Client: The target is a DUF2513 domain-containing protein from Aeromonas. What site does it offer my 66-residue minibinder?

Target sequence: MISNIERFDTIVVLALADLYSRFPVRQYLASSKFIVTEDGEHIDGLSPEEEWLMLEKNTLLDDPYFKRKKFASESLKWLVDAGYIHGTSLEYEGINDAVLTAKGLEVLKAIPDSLQGSLGERLVEAVKADSREVGRTVLGQIFGLAVGLLS

Starting binder: PSKRMIELAKEFKRLHKRKMELRKLQNENRDSDPGIRKAILDAMVETAKRMSDVFDEYVAVVKAEQ

Consultant: The target presents a hydrophobic patch of Leu55, Leu60, Leu61, Phe66 and Tyr92, along with Pro48 and Trp52 on a helix and Leu90 on a strand. Its Glu51, Lys70 and Glu93 form salt bridges with the binder's two helices. All structures and outcomes here are computed, not measured.

Client: How does the first trial, p.Phe55Glu in the binder's second helix, fare?

Consultant: It is predicted to bind worse than the start. Phenylalanine lies against target Leu60, Leu61, Phe66, Lys67, Lys70 and Tyr92, whereas glutamate keeps only Tyr92. A carboxylate probably suits this greasy surface poorly, despite the lysines nearby.

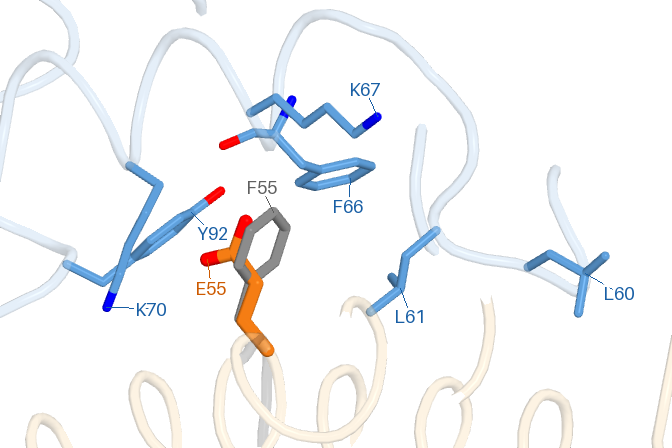
The edit p.Phe55Glu near target Leu60, Phe66 and Tyr92, with the old side chain gray, the new one orange and target residues blue. Each close-up shows one of several predicted models, with close polar atoms joined by dashes; the text goes by what most predictions agree on, which may be fewer bonds.

Client: What about p.Phe12Leu, in the first helix?

Consultant: It comes out behind the start in the prediction. The ring rests on target Leu55, Leu60, Phe66 and Tyr92, while leucine only grazes Leu55 and Leu61. Hydrophobic character alone seems insufficient without the ring's reach.

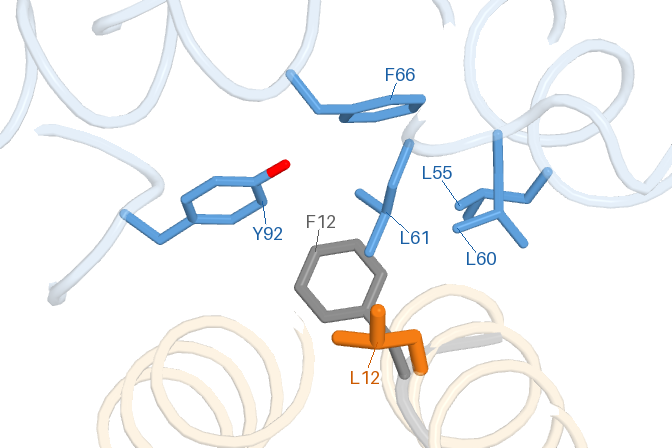
The edit p.Phe12Leu with target Leu55, Phe66 and Tyr92.

Client: And p.His16Asn, one turn along?

Consultant: Predicted binding is weaker than for the start. Histidine hydrogen-bonds to the backbone of target Pro48 and touches Glu51, Trp52 and Leu55. Asparagine retains only Leu55, perhaps because it is too short to make that bond.

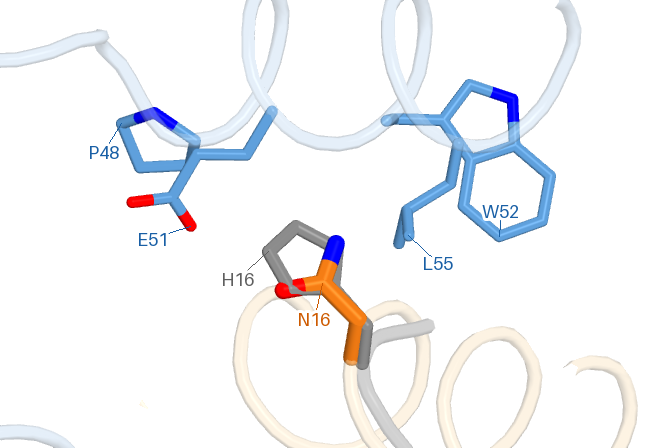
The edit p.His16Asn with target Pro48, Glu51, Trp52 and Leu55.

Client: What does p.Met5Gln do, early in the first helix?

Consultant: It comes out ahead in the prediction and is carried forward in the best design so far. Methionine has no stable contact, and glutamine merely brushes target Leu60. However, binder Pro1 and Ala9 now meet target Leu60 in place of binder Phe12 and Phe55, and binder Ile6 reaches target Thr59. The gain may come from this reseating against the loop, although binder Arg23 loses its hydrogen bond to target Tyr28.

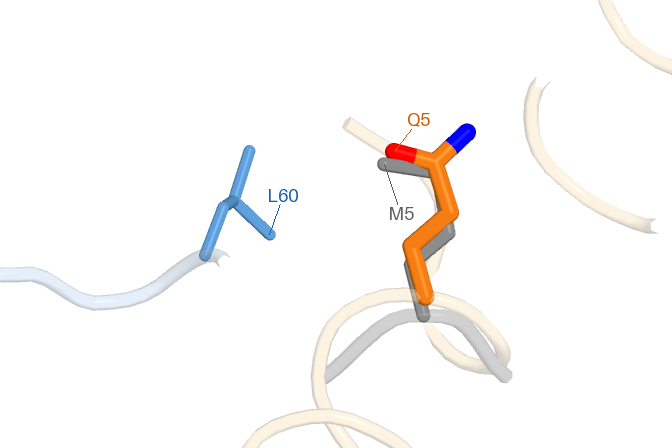
The edit p.Met5Gln beside target Leu60.

Client: On that background, how is p.Phe55Leu?

Consultant: It is predicted to bind more weakly than the best design so far. Leucine holds target Phe66 and Tyr92 but gives up Leu61, Lys67 and Lys70. A broad ring probably covers more of the patch, including the lysines' hydrocarbon stems.

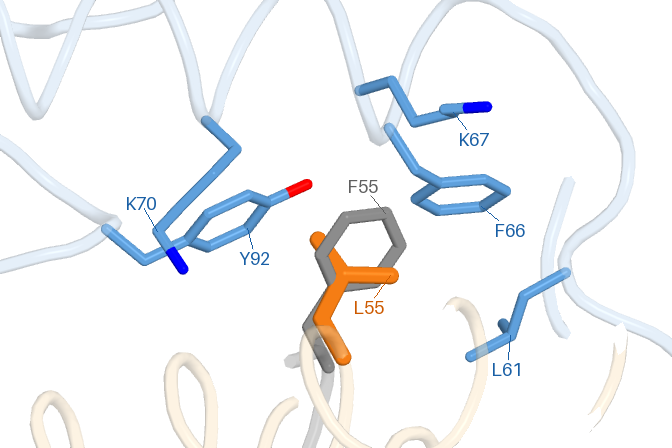
The edit p.Phe55Leu with target Leu61, Phe66, Lys67, Lys70 and Tyr92.

Client: What happens with p.His16Leu?

Consultant: The prediction puts it behind. Leucine still touches target Glu51 and Trp52, but loses Leu55 and cannot supply the hydrogen bond to Pro48. Binder Lys19 also loses its salt bridge to target Glu51. Together with asparagine, this suggests that histidine's shape and polarity both matter.

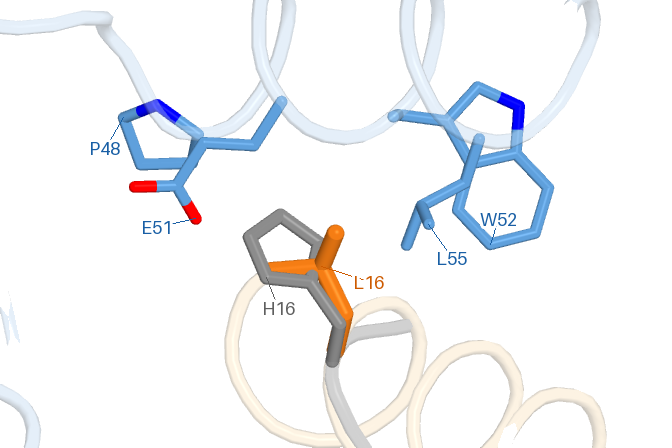
The edit p.His16Leu near target Pro48, Glu51 and Trp52.

Client: How about p.Leu41Tyr, in the second helix?

Consultant: That variant is predicted to bind worse. Either side chain only skims target Thr88 and Asn96, so the ring adds little. Elsewhere, binder Pro1, Ile6 and Ala9 leave the target's Thr59–Leu60 loop while binder Phe12 and Phe55 regain Leu60, so the cost may be indirect.

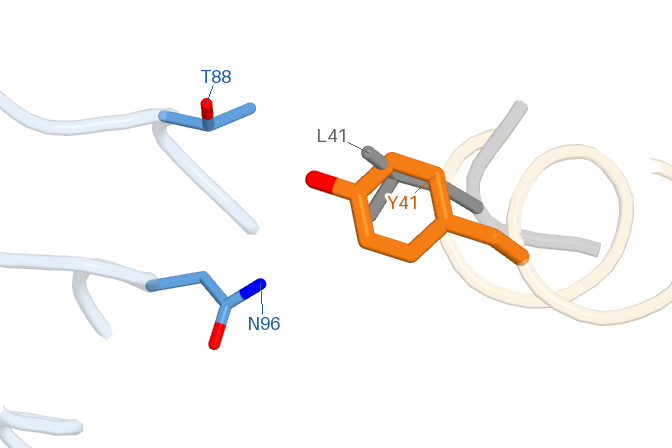
The edit p.Leu41Tyr beside target Thr88 and Asn96.

Client: Where does p.Phe12Met land?

Consultant: Far behind the best design so far in the prediction. Of target Leu55, Leu61, Phe66 and Tyr92, methionine keeps just Leu55. Like leucine, it loses both aromatic partners, which points to a need for ring-against-ring packing.

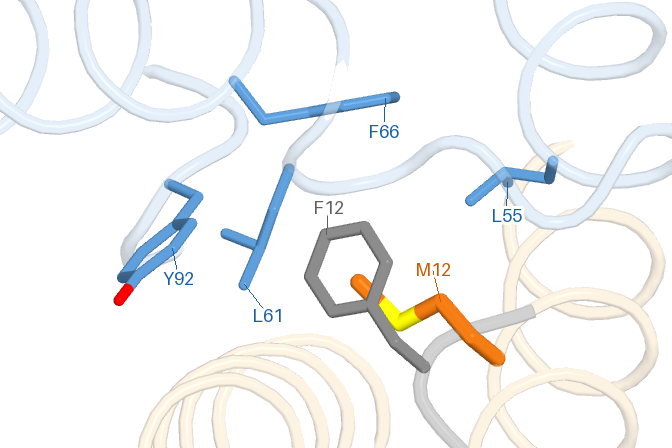
The edit p.Phe12Met with target Leu55, Leu61, Phe66 and Tyr92.

Client: And p.Phe55Trp?

Consultant: Predicted binding is about the same, so phenylalanine stays. Tryptophan loses target Tyr92 but preserves Leu61, Phe66, Lys67 and Lys70. Set beside glutamate and leucine, it suggests that a large aromatic face is what counts here.

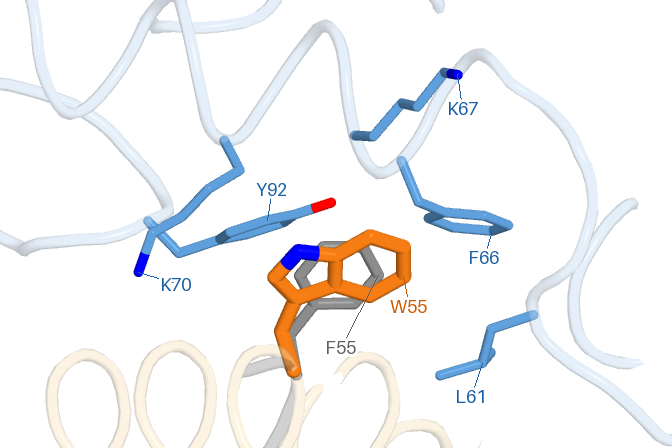
The edit p.Phe55Trp near target Phe66, Lys67, Lys70 and Tyr92.

Client: What does p.Gly35Glu do in the second helix?

Consultant: It comes out level in the prediction and is not kept. Neither residue has a lasting contact with the target. Glutamate generally favors helices more than glycine does, but no benefit shows here.

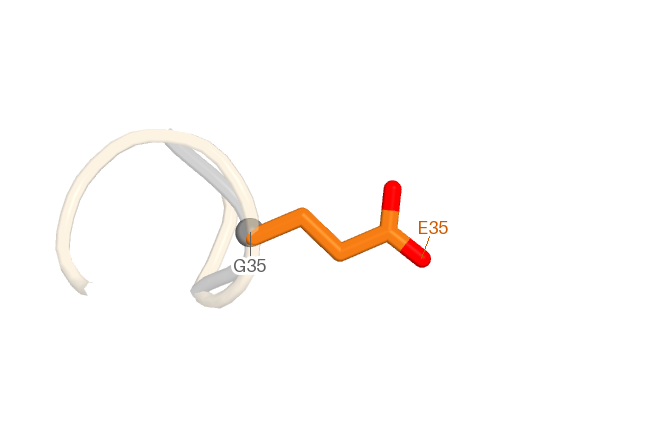
The edit p.Gly35Glu, with no target residue close enough to draw.

Client: How does p.Ile6Val compare?

Consultant: It is predicted to bind about equally well, and isoleucine remains. Both branched side chains touch target Thr59, so isoleucine's extra carbon appears dispensable.

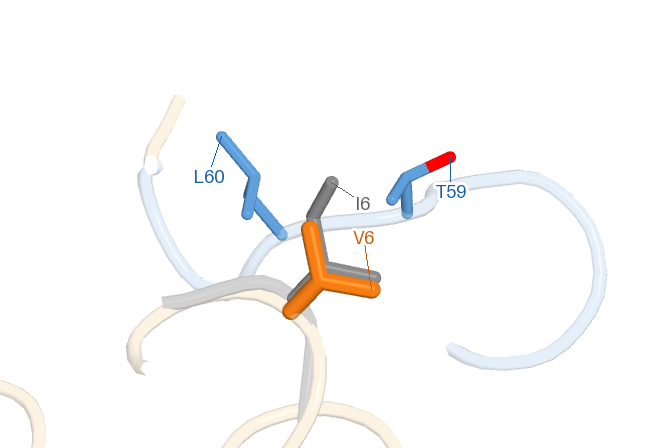
The edit p.Ile6Val beside target Thr59 and Leu60.

Client: What about p.Lys13Trp, in the first helix?

Consultant: Weaker binding is predicted. Tryptophan keeps lysine's contacts with target Trp52, Leu55 and Glu56, and even adds a hydrogen bond to the Trp52 backbone. But a positive charge near Glu56 disappears, and binder Pro1, Ile6 and Ala9 lose the target's Thr59–Leu60 loop. Either change might outweigh the new bond.

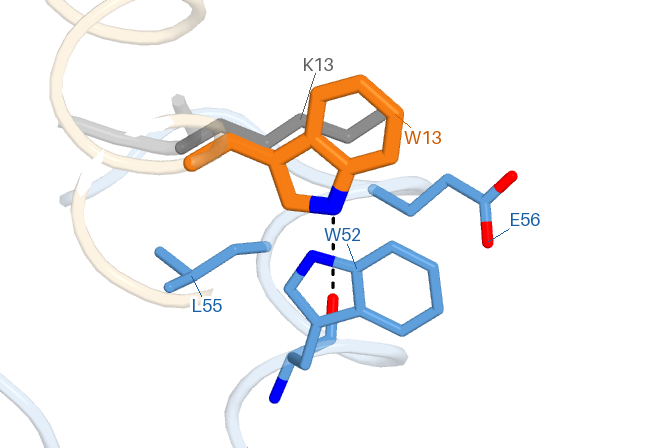
The edit p.Lys13Trp with target Trp52, Leu55 and Glu56.

Client: And p.Lys13Leu at the same position?

Consultant: It also falls behind in the prediction. Leucine touches the same target residues as lysine, with the same loop losses as tryptophan. Since two quite different shapes do worse, lysine's charge or flexibility plausibly suits this acidic helix.

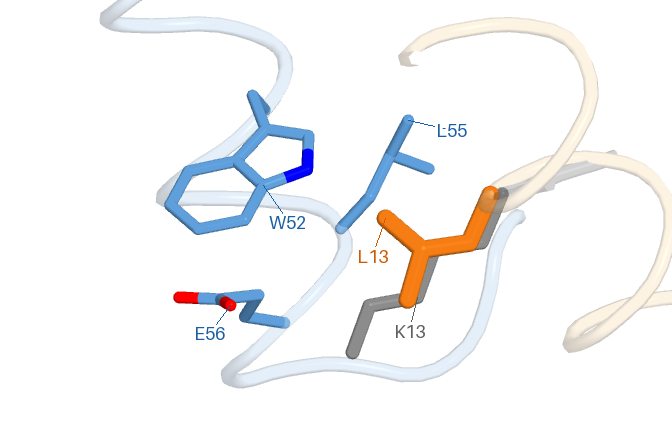
The edit p.Lys13Leu with target Trp52, Leu55 and Glu56.

Client: How does p.Ala48Ser fare, in the second helix?

Consultant: It is predicted to bind more tightly and joins p.Met5Gln in the best design so far. Alanine touches only target Leu90. Serine keeps that contact, reaches Glu91 and hydrogen-bonds to its backbone. The small hydroxyl may account for the gain, even though binder Asp53 now sits near the like charge of target Glu91.

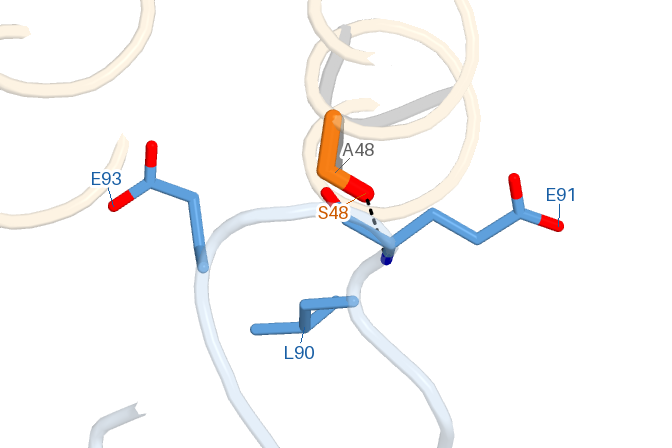
The edit p.Ala48Ser near target Leu90, Glu91 and Glu93.

Client: From there, what does p.Met44Val do?

Consultant: It is predicted to bind far worse. Both residues touch target Leu90, so the local contacts don't explain so large a drop. The binder's N-terminal contacts with target Thr59 and Leu60 are lost, and binder Asp56 approaches the similarly charged target Glu74. Valine's shorter reach and lower helix propensity might shift the fit.

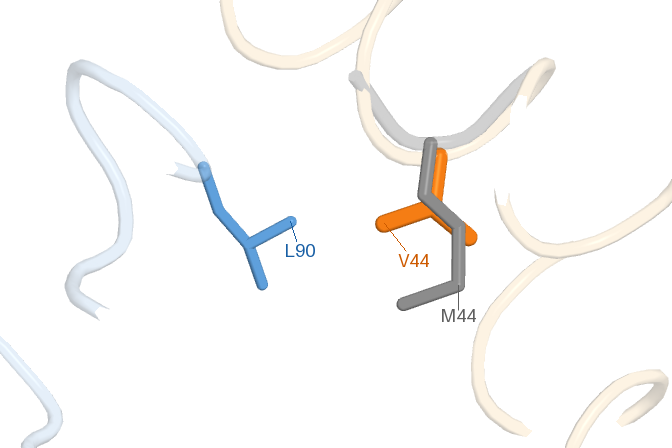
The edit p.Met44Val beside target Leu90.

Client: What about p.Met20Glu, in the first helix?

Consultant: The prediction is essentially unchanged, so methionine stays. Glutamate keeps target Pro48 but loses Glu49 and Trp52, while binder His16 gains a possibly compensating hydrogen bond to target Glu51. The binder's N-terminal contacts with target Thr59 and Leu60 go here too, so losing them doesn't always carry a net penalty.

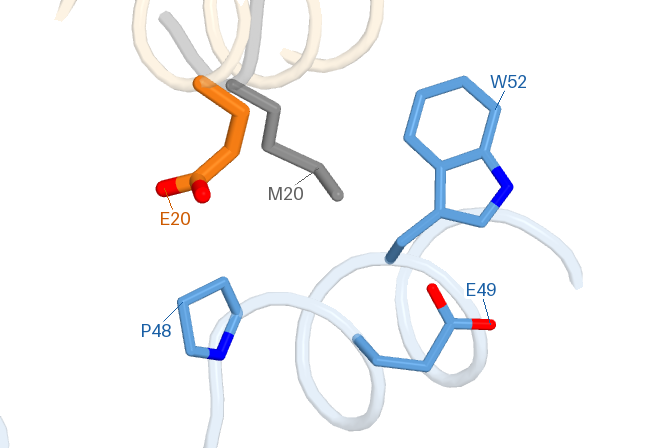
The edit p.Met20Glu with target Pro48, Glu49 and Trp52.

Client: And p.Met51Gln, in the second helix?

Consultant: It comes out about even in the prediction and is not adopted. Methionine rests against target Glu93, whereas glutamine only brushes Tyr92 and Glu93. Binder Ser48 loses its hydrogen bond to target Glu91, which cautions against crediting that bond alone for serine's advantage.

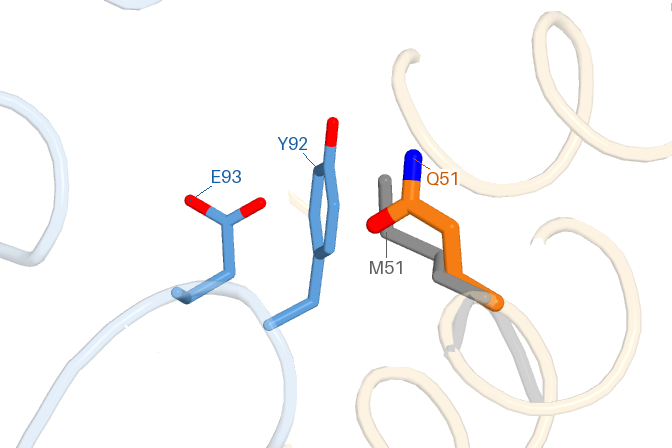
The edit p.Met51Gln beside target Tyr92 and Glu93.

Client: How does p.Ser48Val turn out?

Consultant: Much weaker binding is predicted. Valine touches target Leu90 and Glu93 but loses both the contact and the hydrogen bond with Glu91, and binder Leu41 leaves target Thr88. Alanine also lacks that bond, so valine's branched bulk may be an added problem in a tight space.

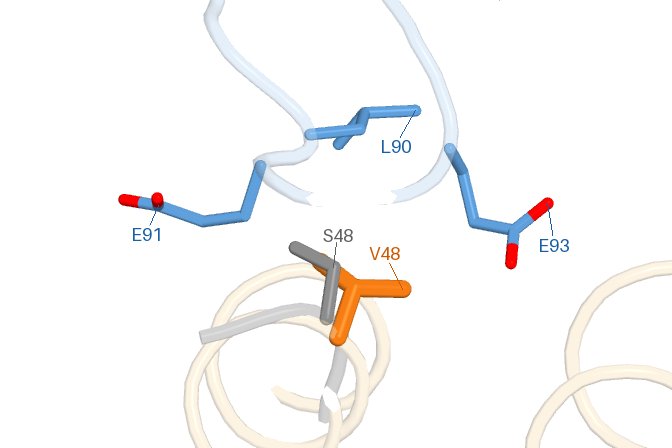
The edit p.Ser48Val near target Leu90, Glu91 and Glu93.

Client: Which design is best overall?

Consultant: It is p.Met5Gln/p.Ala48Ser, which is predicted to bind far better than the start, with a confidently modelled interface.

Its sequence: PSKRQIELAKEFKRLHKRKMELRKLQNENRDSDPGIRKAILDAMVETSKRMSDVFDEYVAVVKAEQ

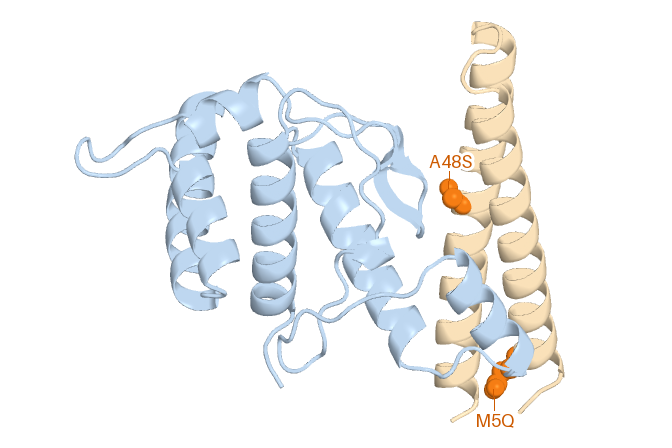
The whole final complex, with the target pale blue, the binder pale orange and the side chains of p.Met5Gln/p.Ala48Ser as orange spheres.

Client: So what does this target want from a binder?

Consultant: The predictions favor aromatic rings on the target's hydrophobic patch: phenylalanine at binder position 12, and phenylalanine or tryptophan at 55. Along the target helix bearing Pro48 and Trp52, they favor binder His16, which combines packing with a hydrogen bond to the backbone, and the long, charged Lys13. Beside target Leu90, they prefer methionine at binder position 44 and a small, polar serine at 48. Glutamine is preferred to methionine at 5, probably for indirect reasons. The salt bridges from binder Lys19 and Asp56 are present in both the starting and final models, though no trial edits those residues.

Binder positions 6, 20, 35 and 51 tolerate the edits tried. The predictions argue against non-aromatic replacements at 12 or 55, asparagine or leucine at 16, hydrophobic replacements at 13, tyrosine at 41, and especially methionine at 12 and valine at 44 or 48.